A nanobody against a bacterial 2Fe-2S ferredoxin-type protein

The starting design is a nanobody that sits against a short helix and several loops of its target, a bacterial protein with a 2Fe-2S ferredoxin-type domain.

Target: MPSIEFEAVGLLSEKWAEVPEGGDLVDVCDQVLAAIPFSCRSASCGTCHIEILEGADLFEPPSEAEADLLDLLDGPPNSRLACQARVKAGPGFIRIRPVNAPLR

Starting nanobody: QVQLQESGGGLVQPGGSLRLSCAASGSGLIIYLMGWYRQAPGKQREQVATIGINGKTIYADSVKGRFTISRDNAKNTVYLQMNSLKPEDTAVYYCNAFGSYDYGYYFDSWGQGTQVTVSS

Computed backbone of the complex, before any changes:
């Protein structure tokens, strides 16, 4: 089952989750209060832009809308929009770093 | 704090053209995305066109070939050239800018909107 590490950012501590049946990453982030900011939640902004440091293959591929916006953002390798990303069920480990790290 | 100032809206006949402008002001800004959204009465706001810092663009299918988005990174300004306007293009057009301050905070800012009316 995938476990997920959300890296610490600034004053915000790292968070951990287990997602044995997979699911929408946005729901996981809300549940553990991960340090990933959200705004539109509809692939129309880059607020939730993340880098998948480990386990990128454990995500369902991005939709055309997500891929198009990511191309505009010109971010690091293995970029995703957390509001659009879905985690596959099964074993594995995922490590995530937010691209837009607020110090709120 | 980022502020967006829109201009260029107005009344135009079908087949006409308008050019919208939106300037972002603030200090220490890196603006990753700038774009235009529109909302007609009784409808949800929809993306019209978005342009990234690298110059790549996204357009709504309904405006492809008629609208052109461009940006001037030195001025933090985005433009929307709207040609071959149709009554269906009538809406309030909103400028949007997404980016970060140089100290790490993000922003997702909206303009106040400018009315575009296409009517004979």

Numbering runs sequentially along each chain, not by an antibody scheme. All structures and effects on binding here are computed, not measured.

The binder's Leu33, Thr50, Ile58 and Phe98 gather around the target helix's Leu69, Leu72 and Leu73, while binder Lys56 forms a salt bridge with target Asp71. Framework Tyr37 hydrogen-bonds to the backbone of target Ser44. In CDR3, Asp108 hydrogen-bonds to target Ser39, and Tyr105 and Tyr106 lie along the target's C-terminal tail. Each step edits the incumbent, the best binder so far.

Step 1. What does Thr50→Phe in CDR2 do? Prediction: binding is impaired. The small threonine rests against target Leu72, and with phenylalanine the complex cannot be placed reliably. A ring would suit leucine chemically, so the likely problem is room.

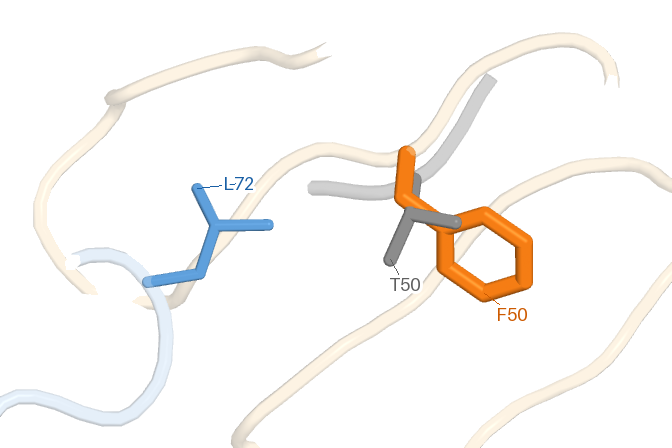
Thr50→Phe beside target Leu72, with the old side chain gray, the new one orange and target residues blue. In every panel, a dashed line is a polar contact in that particular model; the description keeps to bonds found in a majority of the models.

Step 2. How do Thr50→Phe, Asn54→Trp and Lys56→Arg fare together in CDR2? Prediction: affinity falls. Originally Asn54 skims target Asp71, Leu72 and Asp74, and Lys56 pairs with Asp71; the variant has no dependable pose. Since Phe50 is harmful alone, the other edits cannot be judged separately.

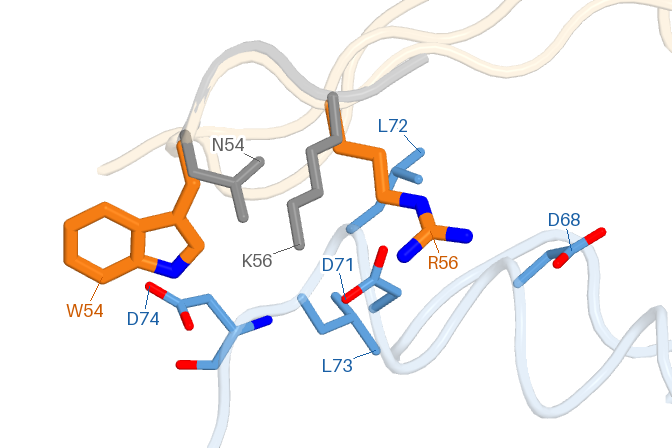
Lys56→Arg and Asn54→Trp, laid onto the earlier pose, near target Asp71, Leu72 and Asp74.

Step 3. What follows from Gly52→Ile in CDR2? Prediction: the edit impairs binding. Glycine just grazes target Leu72, and isoleucine leaves the docking uncertain. A branched side chain may crowd the helix or strain the binder's loop.

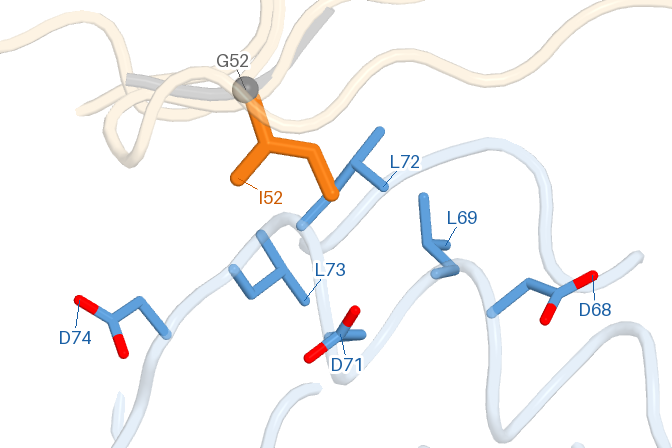
Gly52→Ile, laid onto the earlier pose, beside the target helix around Leu72.

Step 4. How does Ile53→Val in CDR2 compare? Prediction: affinity is about the same. Neither residue keeps steady contact with the target, which probably explains why losing one carbon matters little. The incumbent keeps isoleucine.

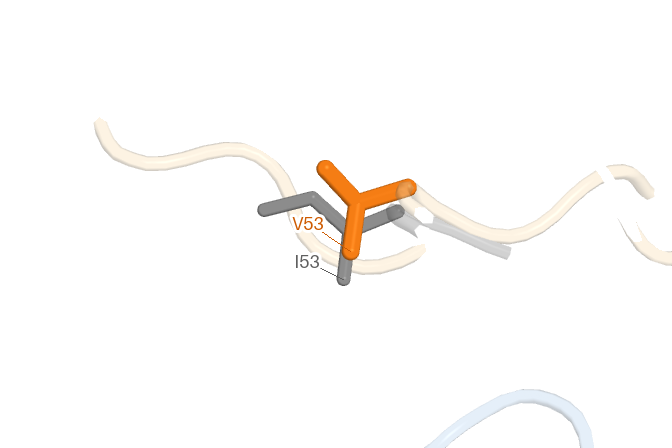
Ile53→Val, with no target residue close enough to draw.

Step 5. What happens with Leu33→Thr in CDR1? Prediction: affinity falls. Leucine nestles against target Cys45, Leu69, Leu72 and Leu73, whereas threonine yields no convincing arrangement. Shorter and more polar, it probably cannot fill this greasy patch.

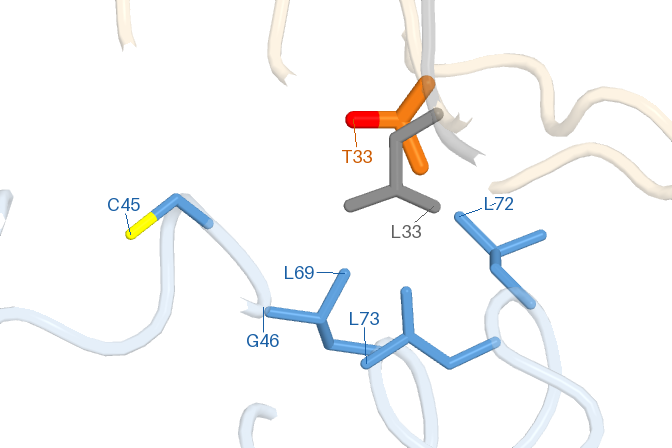
Leu33→Thr among target Cys45, Leu69, Leu72 and Leu73.

Step 6. What is the effect of Ile58→Ala in CDR2? Prediction: binding is impaired. Isoleucine covers target Asp68, Leu69 and Leu72, and the alanine variant has no trustworthy pose. A lone methyl group likely falls short of the helix.

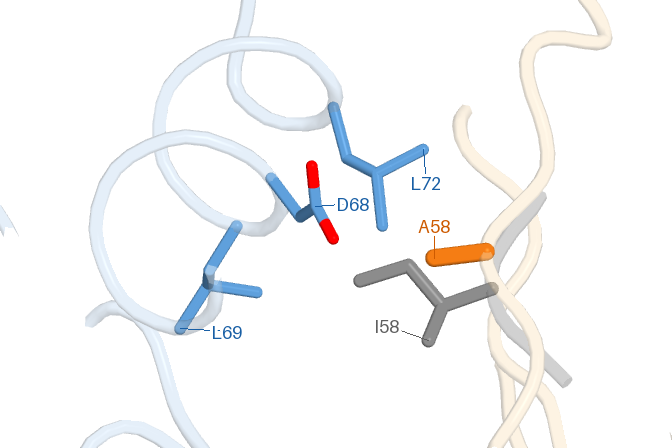
Ile58→Ala facing target Asp68, Leu69 and Leu72.

Step 7. What does Tyr105→Phe in CDR3 do? Prediction: binding is essentially unchanged. Tyrosine leans on target Leu103 and Arg104, while phenylalanine only brushes Leu103, and binder Tyr106 loses contact with target Pro102. These contacts seem to count for little here. Tyrosine stays.

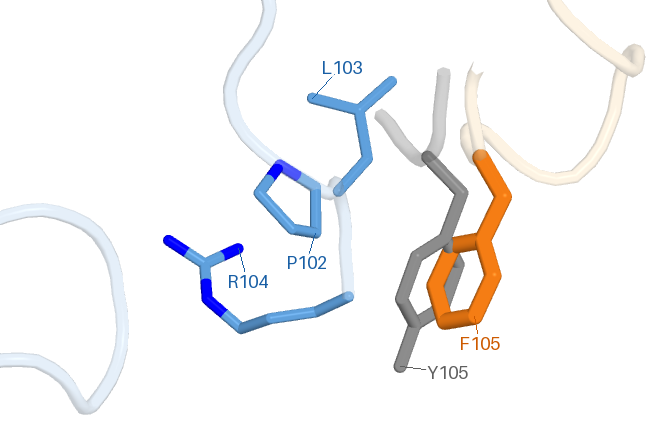
Tyr105→Phe near target Pro102, Leu103 and Arg104.

Step 8. How does Thr57→Pro in CDR2 fare? Prediction: affinity falls. Threonine's slight contact with target Leu72 hardly explains why the pose becomes unreliable. Proline, rigid and lacking a backbone NH, may distort the strand carrying binder Lys56 and Ile58.

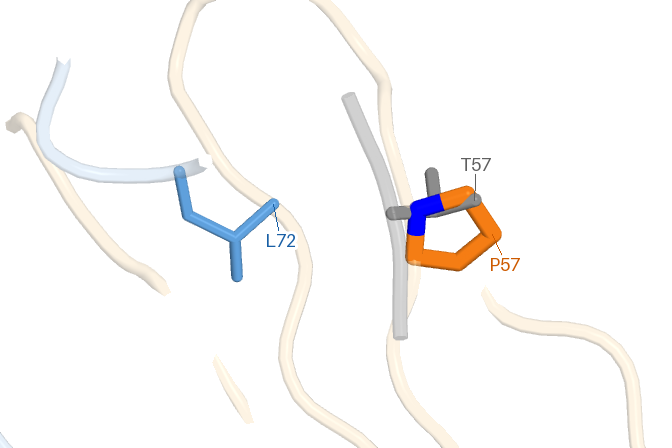
Thr57→Pro near target Leu72.

Step 9. What about Ile58→Tyr? Prediction: the edit impairs binding. Isoleucine's fit against target Asp68, Leu69 and Leu72 gives way to an uncertain placement. With alanine also unfavorable, this site seems to need an intermediate size.

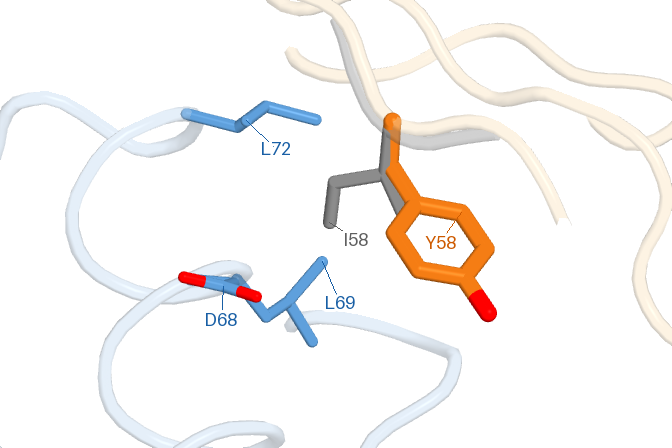
Ile58→Tyr, laid onto the earlier pose, by target Asp68, Leu69 and Leu72.

Step 10. What follows from Phe98→Leu in CDR3? Prediction: affinity falls. The ring lies against target Gly46, Thr47 and Leu73, and leucine gives no credible docking. Being hydrophobic appears insufficient; a broad, flat face may be needed over the glycine.

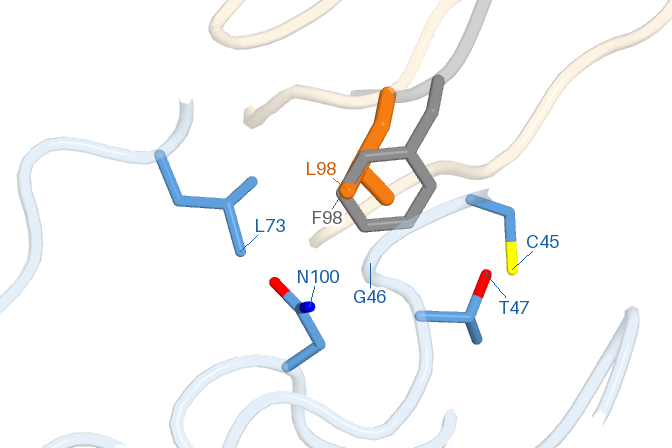
Phe98→Leu near target Gly46, Thr47 and Leu73.

Step 11. How does Phe98→Val compare with the incumbent? Prediction: binding is impaired, and the pose is again unresolved. Valine is shorter than leucine and presumably also fails to span target Gly46, Thr47 and Leu73 as the ring does.

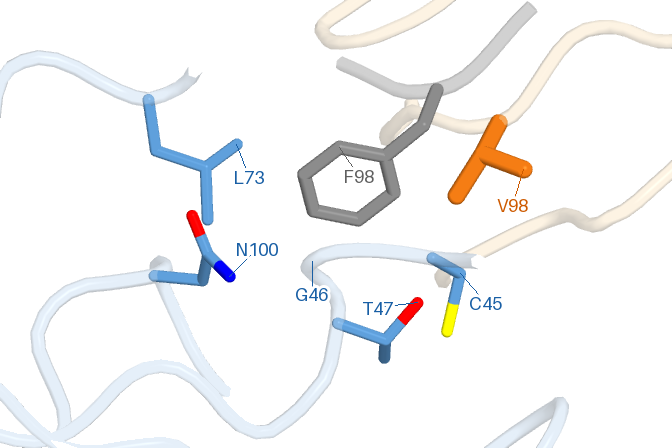
Phe98→Val near target Gly46, Thr47 and Leu73.

Step 12. What does Ile58→Leu do? Prediction: affinity holds roughly steady. Leucine keeps target Asp68 and Leu72 but lets go of Leu69, and binder Lys56 slips off target Leu72. Unlike alanine and tyrosine, it matches isoleucine's size and character, which probably explains the tolerance. The incumbent is retained.

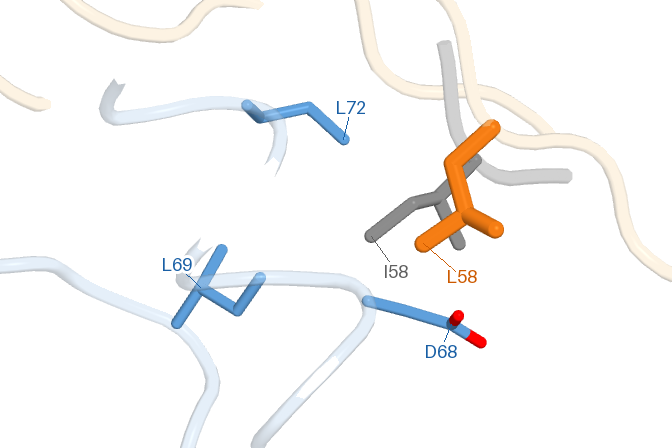
Ile58→Leu beside target Asp68, Leu69 and Leu72.

Step 13. What happens with Lys56→Gln in CDR2? Prediction: affinity falls. Lysine touches target Leu72 and offers its positive charge to Asp71. The glutamine variant cannot be positioned with confidence, plausibly because a neutral amide cannot form that salt bridge.

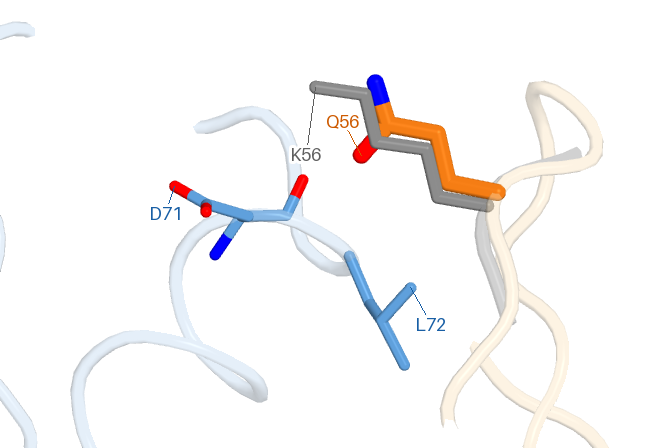
Lys56→Gln opposite target Asp71 and Leu72.

Step 14. What is the effect of Tyr32→Lys in CDR1? Prediction: binding improves. Tyrosine has no steady partner, while the long, flexible lysine hydrogen-bonds to target Asn100. That bond may outweigh the contacts lost between binder Ile58 and target Leu69, and between binder Tyr106 and target Pro102. Lys32 is carried forward.

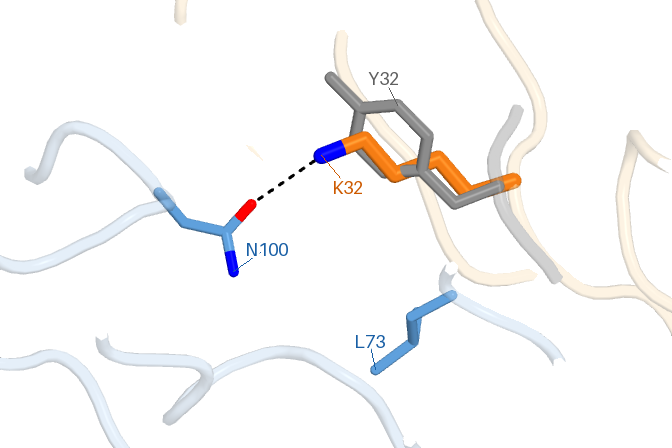
Tyr32→Lys near target Leu73 and Asn100.

Step 15. How does Asp108→Tyr in CDR3 fare? Prediction: affinity rises. Aspartate's hydrogen bond to target Ser39 is traded for a ring resting against Ser39, Cys40 and Cys45, and binder Ile58 regains target Leu69. Covering this uncharged loop seems worth more than the polar bond, and shedding a negative charge may suit an acidic target. Tyr108 joins the incumbent.

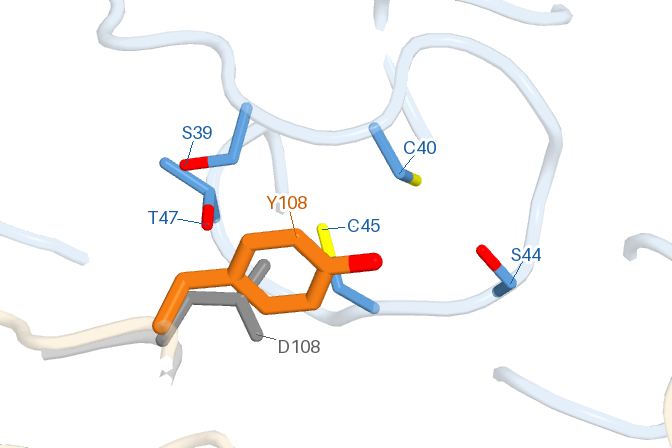
Asp108→Tyr beside target Ser39, Cys40 and Cys45.

Step 16. What do Ser100→Asn, Tyr103→Thr and Gly104→Ile do together in CDR3? Prediction: binding improves. Binder Ser100 has no steady contact, but the asparagine replacing it hydrogen-bonds to the target's own Asn100. Thr103 gives up tyrosine's glancing contact with target Arg104. Where glycine only skims target Ala101, Ile104 settles against Val9 and Ala101 and makes a backbone-to-backbone hydrogen bond with the latter. Binder Tyr105 also reaches target Ala101, while binder Tyr106 meets target Asn100 and bonds to Ala101 through the backbone. This strand-like pairing with the tail may explain the gain, though no single edit can be credited. All three are carried forward.

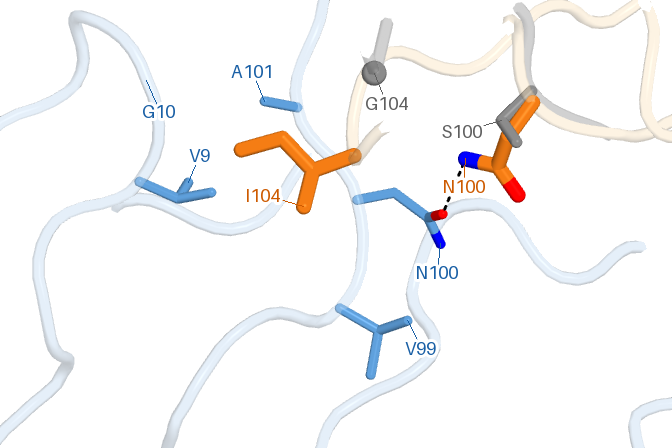
Gly104→Ile and Ser100→Asn near target Val9, Asn100 and Ala101, with the old binder laid onto the new pose.

Step 17. What follows from Ile51→Gly in CDR2? Prediction: affinity is about level. Both residues only graze target Leu72, suggesting that this side chain adds little to the interface. The incumbent keeps Ile51.

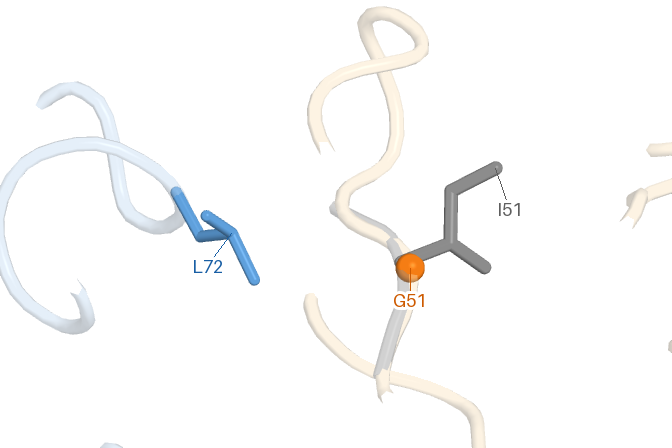
Ile51→Gly near target Leu72.

The best design overall comes from step 16 and carries Tyr32→Lys, Ser100→Asn, Tyr103→Thr, Gly104→Ile and Asp108→Tyr. It is predicted to bind far better than the start, with moderate confidence in the modelled interface.

Final nanobody: QVQLQESGGGLVQPGGSLRLSCAASGSGLIIKLMGWYRQAPGKQREQVATIGINGKTIYADSVKGRFTISRDNAKNTVYLQMNSLKPEDTAVYYCNAFGNYDTIYYFYSWGQGTQVTVSS

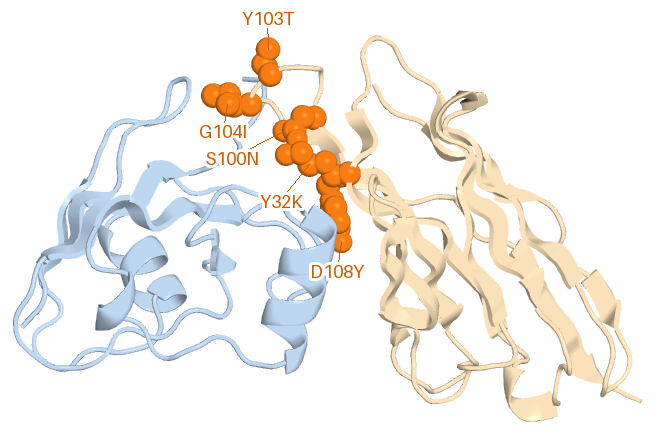
The whole final complex, with the target pale blue, the binder pale orange and side chains that differ from the start as orange spheres.

What does this target want? Against its leucine-rich helix and neighboring loop, the predictions favor a binder with hydrophobic Leu33, aromatic Phe98, isoleucine or leucine at 58, and small residues at 50 and 52. They favor positively charged Lys56 facing target Asp71, and a tyrosine at 108 over target Ser39 and Cys45. Binder Tyr37 keeps its bond to target Ser44, though it is never varied.

Along the target's tail, the predictions favor a CDR3 that pairs with the Ala101 backbone through Ile104 and Tyr106, with nonpolar bulk toward target Val9 and a polar partner for target Asn100. Binder Lys32 is also favored, although its hydrogen bond to that asparagine is not among the final model's main contacts.

The edits predicted to impair binding show what to avoid: bulk at binder positions 50 and 52, proline at 57, a neutral residue at 56, a much smaller or larger side chain at 58, a short polar one at 33, and loss of the ring at 98.